Editing a Minibinder Against a Nocardia DUF4254 Protein

The target was a DUF4254 domain-containing protein from Nocardia, with the sequence: MTSTAFEQDSPLPTGMTILGAVLGWSEGEDLADPILAGAVELVEIARAEGLAGERLSAARAEQMRRIDTAVAEALPVPSIATPPHTETVAMSLARMASYAARLDDSHTATSLIMVWGPLFELAVALDGLLTDLAVGRRRVPLSIWWAGLGATAHTPEHP

The starting minibinder had the sequence: MRRNYTREERRELRRKWFLLLRIFWAIRRSLEGGDEMTEEERRKDFAEQLKLIFPDIEQEELDRAVDRFFDFIR

The predicted pose of the binder on its target:
């Protein structure tokens, strides 16, 4: 056993755990995590879009909000001075899900590499992002915290 | 073309994806660790690993896959 503690204290899954989820390797108790459950749903949405040839933008947006809500609830509100990352976690996950859906039809070595490479690179980048978010070294756009505030804000009655 | 895979077919696909994951990590660690292998030697090693996954692969497809992988990790 390593002397270093596992990152089991992290409020967020690792990028490799998310990769497992989008590849269909996660099991029931793991899917209680809304980030992992949302990732699985994004893959199913991407698969359905490929099959039907139509866009499921509302369903995708719903799962992306589910994921970002979970991220916002897991983290303290960051300072605006915290170095920003340009995308939300859900945005990265949606791209991962699109690549994961394409793996089902990647039956040659070339087609598999063309899909697996970008998927893996996104997982590595997301793992680094999630680590930095968990320890406060970076932040995602503050809008994921404000979406809940906008939902609960009252419009004052005045002239 | 999309189809429902059987349980056994999904297990085989996961094995292929897992093997590719291990290969990708091994190559990246080699590049980051200052491995003395040349790019030509890395290409040959990767091609040999791809043949383990796709034993019936034709040489032209193998060459394309190797080129795409090394373009991607550059």
């Amino acid at each position: 056993m390593t002397s270093t503690a596992f990152e089991q204290d992290s409020p967020l899954p690792t990028g490799m755990t998310i990769l497992g989820a989008v590849l269909g390797w996660s099991e029931g108790e793991d899917l209680a995590d809304p980030i992992l459950a949302g990732a699985v749903e994004l893959v199913e949405i991407a698969r359905a879009e490929g099959l039907a040839g139509e866009r499921l933008s509302a369903a995708r947006a719903e799962q992306m909000r589910r994921i970002d809500t979970a991220v916002a609830e897991a983290l303290p509100v960051p300072s605006i001075a915290t170095p920003p990352h340009t995308e939300t976690v859900a945005m990265s996950l949606a791209r991962m899900a699109s690549y994961a859906a394409r793996l089902d039809d990647s039956h040659t070595a070339t087609s598999l590499i063309m899909v697996w490479g970008p998927l893996f690179e996104l997982a590595v980048a997301l793992d680094g992002l999630l680590t930095d978010l968990a320890v406060g070294r970076r932040r995602v756009p503050l809008s994921i915290w404000w979406a809940g505030l906008g939902a609960t804000a009252h419009t004052p009655e005045h002239p | 073309m999309r189809r429902n895979y059987t349980r056994e077919e999904r297990r085989e696909l996961r094995r292929k994806w897992f093997l590719l994951l291990r290969i990708f990590w091994a190559i990246r660690r080699s590049l980051e660790g200052g491995d003395e292998m040349t790019e030509e030697e890395r290409r040959k090693d990767f091609a040999e690993q791809l043949k383990l996954i796709f034993p019936d692969i034709e040489q032209e497809e193998l060459d394309r896959a190797v080129d795409r992988f090394f373009d991607f990790i550059r």

All structures and binding changes described here were computed by a predictive model, and none was measured.

Round 1 made the edit L20→I in the binder's first helix. The starting design had no reliable predicted pose, so L20 had no known partner. The prediction flagged the edit as probably neutral for affinity. The pose remained uncertain, and the starting design was kept.

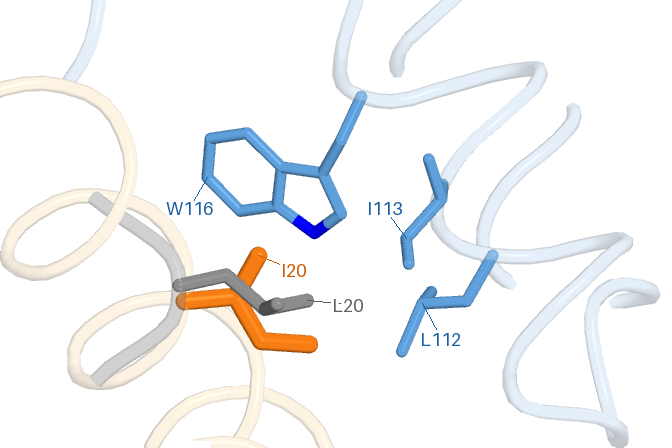
L20→I near target L112, I113 and W116, with the old side chain gray, the new one orange and target residues blue. Dashes in these pictures mark polar contacts in a single prediction; the text goes by what most predictions agree on, which may be fewer bonds.

Round 2 combined F24→Y/A65→S/R68→E, the first in helix 1 and the others in helix 3, again without known partners. On the matter of these edits, predicted binding suffered. No dependable pose emerged to explain why, and they were dropped.

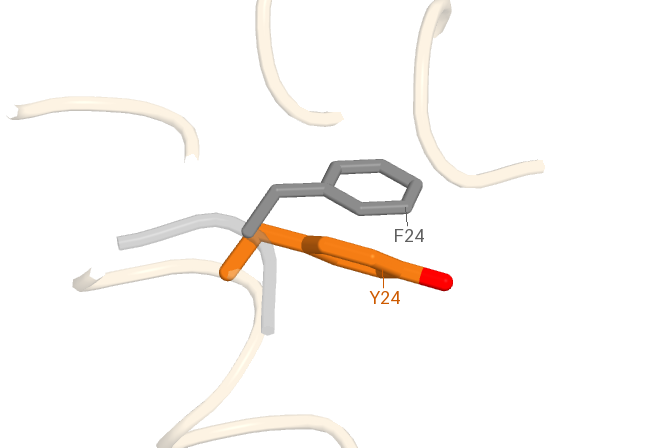
F24→Y, with the old binder laid onto the new pose and no target residue close enough to draw.

Round 3 tried R14→W/F18→M/F54→Y/R64→K, spanning helix 1, a loop and helix 3 of the still unplaced binder. Predicted engagement of the target waned. The variant also lacked a credible pose, leaving the cause unknown and the starting design in place.

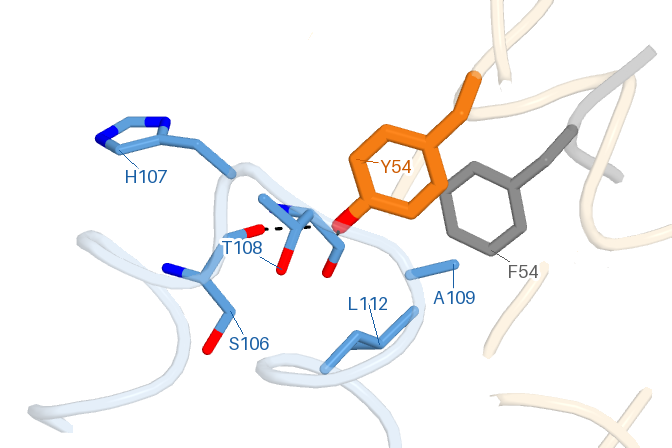
F54→Y near target S106, H107, T108, A109 and L112.

Round 4 introduced R3→A/Y5→L/W17→L, two edits in the opening loop and one in helix 1, none at a residue with established contacts. The prediction flagged a large possible affinity gain, and this became the best design so far. The binder now had a defined pose. L17 packed against target W25, L103 and W116, L5 lay against target D104, and A3 grazed target L51. Leucine may fit between the two target tryptophans where a third bulky ring could not, although the three edits shared the credit.

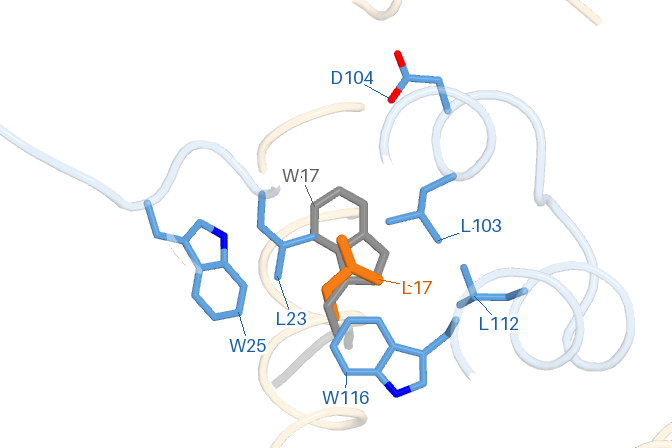
W17→L among target L23, W25, L103, D104, L112 and W116.

Round 5 applied R2→Q/L13→V/F24→W/A65→K to that design. Binder R2 had rested on target G50, L13 on target L103, F24 on target W116, G117 and F120, and A65 on target A109. As for binding, it was predicted to suffer badly, and the edits were discarded. The pose became uncertain. Tryptophan and lysine may have crowded close contacts, while valine may have fallen short of its partner.

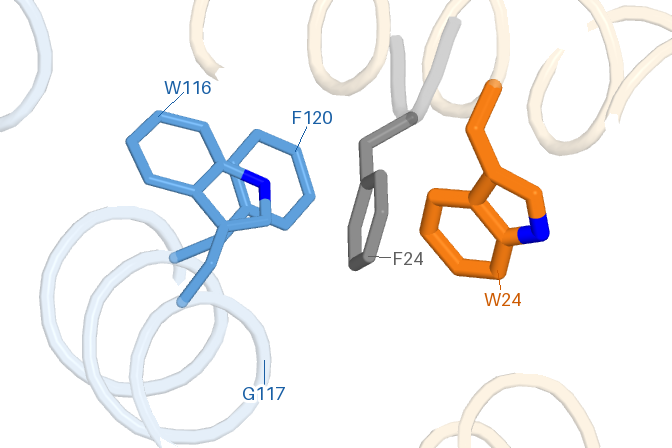
F24→W by target W116, G117 and F120, with the variant laid onto the earlier pose.

Round 6 tested R2→F/L50→F/R64→S. Binder R2 had contacted target G50, L50 in helix 2 had no steady partner, and R64 had brushed target T110. Modelled engagement fell sharply, so the round 4 design stayed. The binder shifted, placing F2 on target H107, T108 and L112 and F50 on target A109, while S64 held no steady contact. Binder R10 lost its salt bridge to target D104, and L5 left that residue too. The new aromatic contacts apparently favored a poorer arrangement.

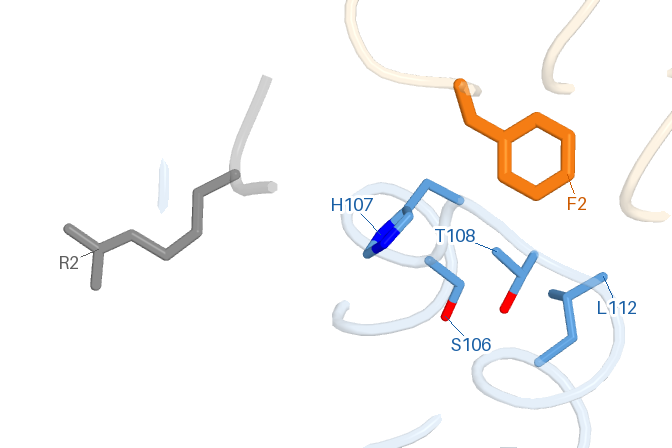
R2→F near target S106, H107, T108 and L112, with the old binder laid onto the new pose.

Round 7 made L5→S/R10→V/F24→W/F54→S. Binder L5 and R10 had both met target D104, the arginine through a salt bridge, though it also lay near the like-charged target R47. F24 had covered target W116, G117 and F120, and F54 had packed on target T108, A109 and L112. The flag here was a large possible affinity loss. No reliable pose remained, and the set was rejected. Removing a charge pair and two hydrophobic contacts could have sufficed, so tryptophan's part was unclear.

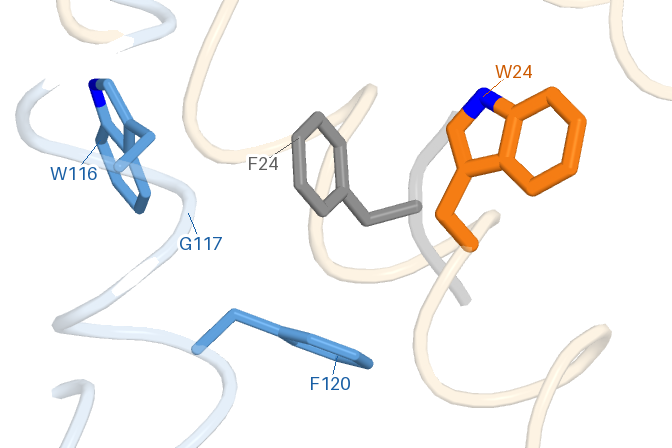
F24→W beside target W116, G117 and F120.

Round 8 combined R14→Y/L20→W/L21→M/E61→D. In helix 1, R14 had lain on target W25, L20 on target L112 and W116, and L21 on target W25, W116 and F120. In helix 3, E61 had hydrogen-bonded to target T110, including its backbone. With these edits, predicted binding deteriorated severely, and none was kept. The model could no longer place the binder with confidence. Tryptophan may have overfilled position 20, and aspartate, one carbon shorter than glutamate, may have missed its hydrogen bonds.

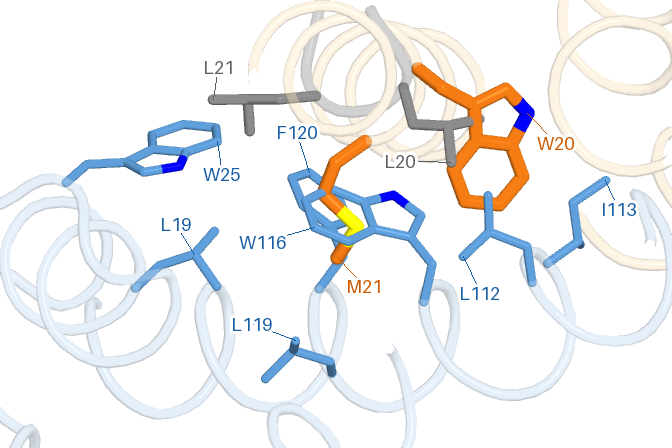
L21→M/L20→W near target W25, L112, W116 and F120, with the variant laid onto the earlier pose.

Round 9 tried R14→V/F24→Y/R64→L. Binder R14 had leaned on target W25, F24 had met target W116, G117 and F120, and R64 had only skimmed target T110. Computed engagement waned steeply, leaving the best design so far unchanged. Again the pose was lost. Valine cannot lie along a tryptophan ring as the long arginine side chain can, but no single edit could be blamed.

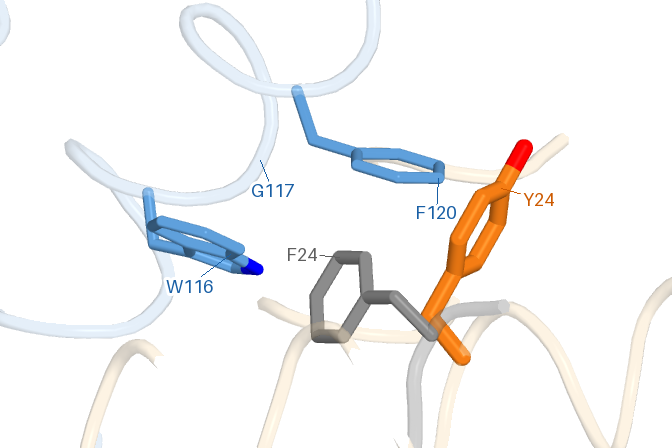
F24→Y by target W116, G117 and F120, with the variant laid onto the earlier pose.

Round 10 made the single edit F18→R, at a helix 1 residue that packed on target W25. It was flagged as making little difference to predicted affinity and was not adopted. R18 still packed on that tryptophan, suggesting that arginine could stand in for an aromatic ring. Binder F24 gained contact with target I113, and R28 formed a salt bridge with target E121, without evident benefit.

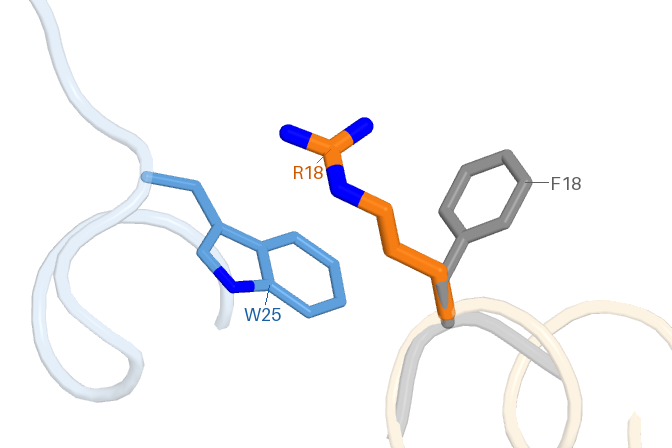
F18→R beside target W25.

Round 11 tested F18→R/R28→Y/R68→V/F72→Q on the round 4 design. F18 had packed on target W25, R28 had grazed target F120 and V124, R68 had grazed target M114, and F72 had covered target G117, P118 and E121. On the matter of this combination, predicted binding improved, making it the best design so far. R18 stayed on target W25, Y28 packed on target F120, V68 packed on target I113 and M114, and Q72 hydrogen-bonded to the backbone of target I113. Binder L20 and F24 also reached target I113. Since F18→R alone had been neutral, the gain probably involved the other edits, two of which replaced glancing arginines with side chains suited to nonpolar surfaces.

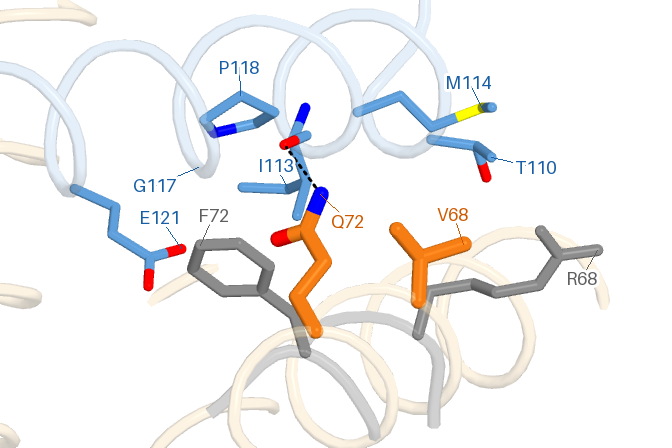
F72→Q/R68→V near target T110, I113, M114, G117, P118 and E121.

Round 12 introduced M1→L/L20→F/E61→K/F69→Y. Binder M1 had touched target L51 and A52, and L20 had packed on target L112, I113 and W116. E61 had hydrogen-bonded to target T110, while F69 had brushed target I113. Predicted engagement dropped markedly, and the edits were set aside. No trustworthy pose survived. As in round 8, a ring at position 20 came with a change at 61, so either crowding or lost hydrogen bonding was plausible.

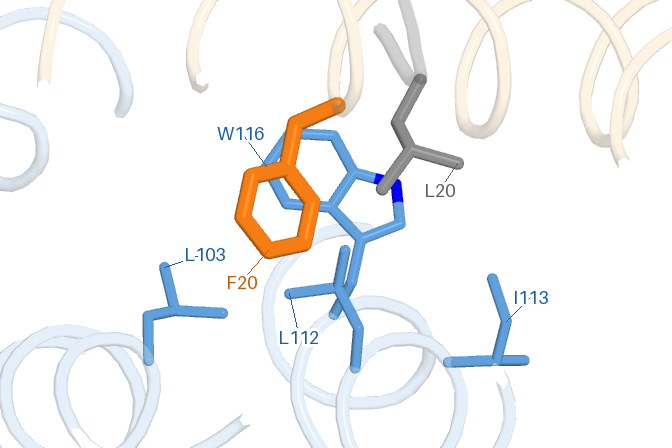
L20→F among target L103, L112, I113 and W116, with the variant laid onto the earlier pose.

Round 13 made only A65→E, where the helix 3 alanine had packed on target A109. The model flagged a large possible loss of affinity, and alanine was retained. This one edit was enough to leave the pose uncertain. Helix 3 probably approached the target too closely here to accommodate a longer, charged side chain, which would also fit the result with lysine in round 5.

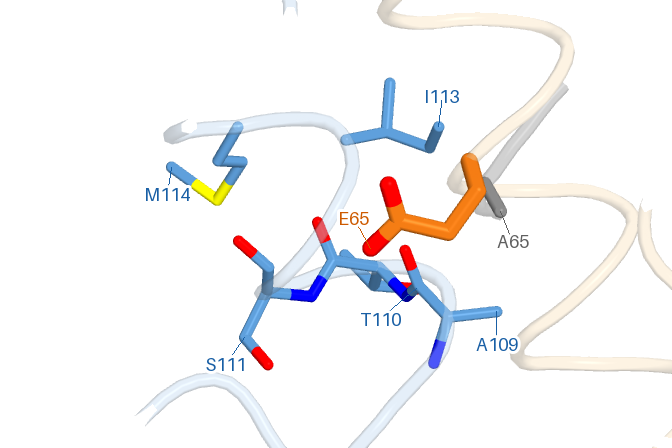
A65→E near target A109, T110, S111, I113 and M114, with the variant laid onto the earlier pose.

Round 14 made F24→Y alone. The phenylalanine had packed on target I113, W116, G117 and F120. In this case predicted binding improved, and the variant became the best design so far. Y24 kept the last three partners but left target I113, and binder L21 lost contact with target W25. These contacts did not explain the gain. The same edit had appeared in the poorer variants of rounds 2 and 9, where companion edits or the different parent designs may have masked its value.

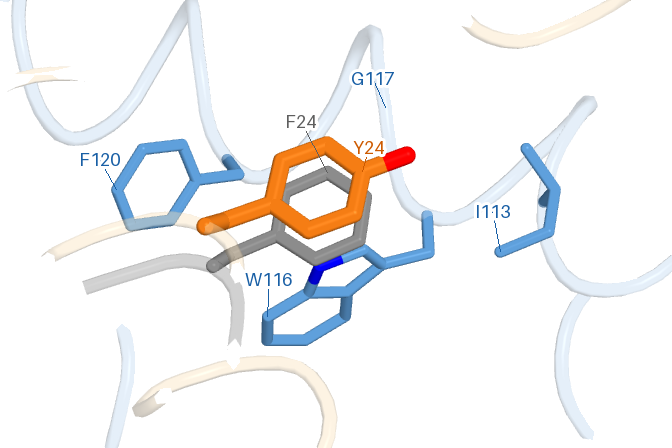
F24→Y near target I113, W116, G117 and F120.

Round 15 combined R14→H/R18→L/L20→D/L21→M, all in helix 1. Both arginines had rested on target W25, L20 on target L112, I113 and W116, and L21 on target W116 and F120. Engagement was predicted to weaken greatly, so the round 14 design stood. The binder shifted, with H14 on target L112, L18 on target L23, W25 and W116, and M21 on target I113 and W116. D20 had no steady partner, and the contacts with target D104 disappeared. The cost of burying aspartate against a hydrophobic patch may have driven the move.

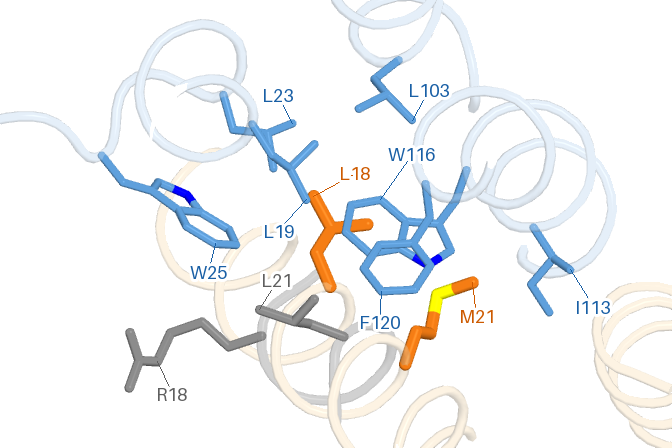
L21→M/R18→L near target L23, W25, I113, W116 and F120.

Round 16 tried L21→Q/E61→L/V68→A. Binder L21 had packed on target W116 and F120, and V68 on target I113 and M114. E61 had hydrogen-bonded to target T108 and T110 and to the backbone of A109 and T110. The prediction flagged a steep possible fall in affinity, and the set was dropped. The pose was no longer reliable, plausibly because the edits made one hydrophobic contact polar, shortened another and removed a hydrogen-bonding group.

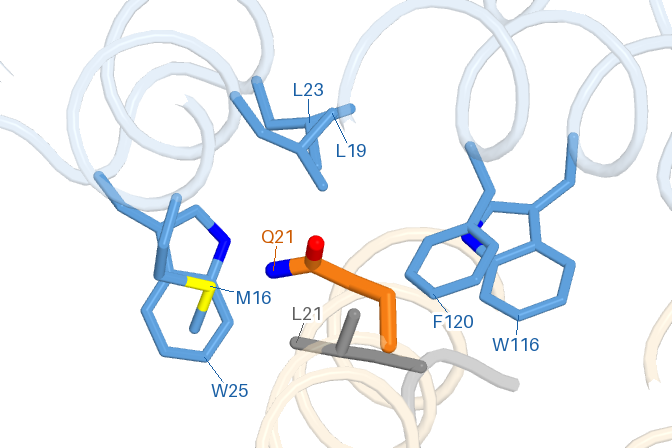
L21→Q near target M16, L19, L23, W25, W116 and F120.

Round 17 made the lone edit L21→A, at the leucine contacting target W116 and F120. Here predicted binding suffered, and leucine was kept. A21 still touched target W116 but no longer reached F120, and a new contact between binder R2 and target A101 did not compensate. Spanning both aromatic rings seemed to require a larger nonpolar side chain.

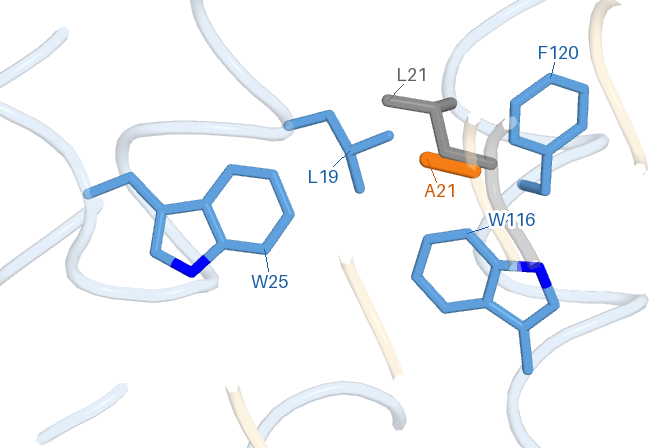
L21→A near target L19, W25, W116 and F120.

Round 18 tested L5→Y/Y28→L/E61→N/A65→G. Binder L5 had lain on target D104 and Y28 on target F120. E61 had hydrogen-bonded to target residues T108 to T110, and A65 had packed on target A109 while its backbone bonded to T110. Modelled engagement declined sharply, the pose became uncertain, and nothing was carried forward. Asparagine lacks glutamate's reach and charge, and glycine tends to loosen helices, so the hold of helix 3 may have weakened, though the other edits could have contributed.

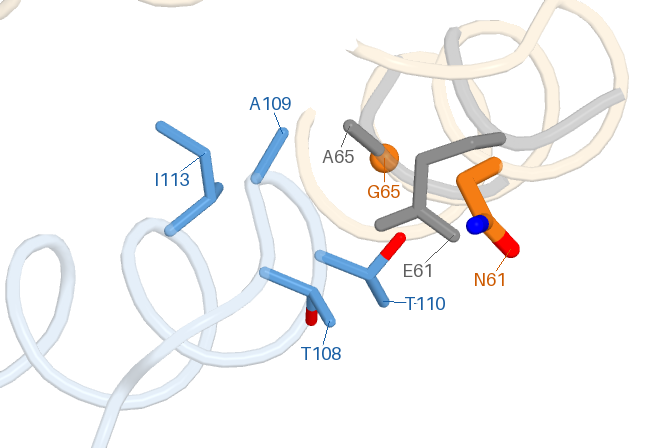
E61→N/A65→G near target T108, A109, T110 and I113, with the variant laid onto the earlier pose.

Round 19 made R64→K, at a helix 3 residue that only skimmed target T110. The edit was flagged as likely to leave predicted affinity about the same, and it was not adopted. K64 made a similarly light contact, while binder E61 lost its bond to the backbone of target A109. Either long, positive side chain appeared acceptable at this edge.

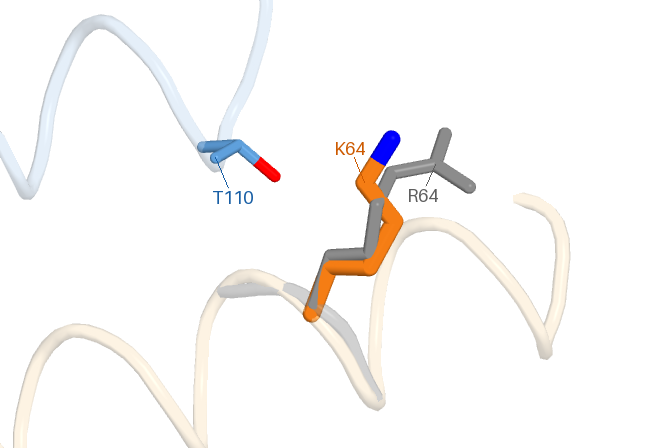
R64→K beside target T110.

The best design overall came from round 14 and carried R3→A/Y5→L/W17→L/F18→R/F24→Y/R28→Y/R68→V/F72→Q. It had a confidently modelled interface and was predicted to bind far better than the starting design. Its sequence was: MRANLTREERRELRRKLRLLLRIYWAIYRSLEGGDEMTEEERRKDFAEQLKLIFPDIEQEELDRAVDVFFDQIR

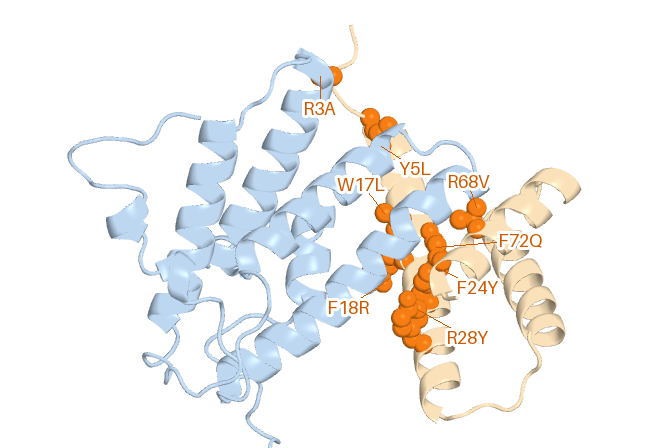
The final complex, with the target pale blue, the binder pale orange and side chains that differ from the start as orange spheres.

The predictions favored a binder that laid a hydrophobic helix across target W25, L103, L112, I113, W116 and F120. Binder leucines 13, 17, 20 and 21 formed its center, with Y24, W25 and Y28 gathered around target F120. Single edits supported leucine over alanine at 21 and tyrosine over phenylalanine at 24. At the margins, binder R14 and R18 lay on target W25, R10 paired with target D104, and F54 covered target A109 and L112.

Along target T108 to M114, the predictions favored the hydrogen bonds of binder E61 and Q72, a small alanine at 65 and a nonpolar valine at 68. The clearest things to avoid were glutamate at 65 and alanine at 21. Rings or charge at 20, tryptophan at 24 and every replacement of E61 also accompanied large predicted losses, although each was tested only alongside other edits.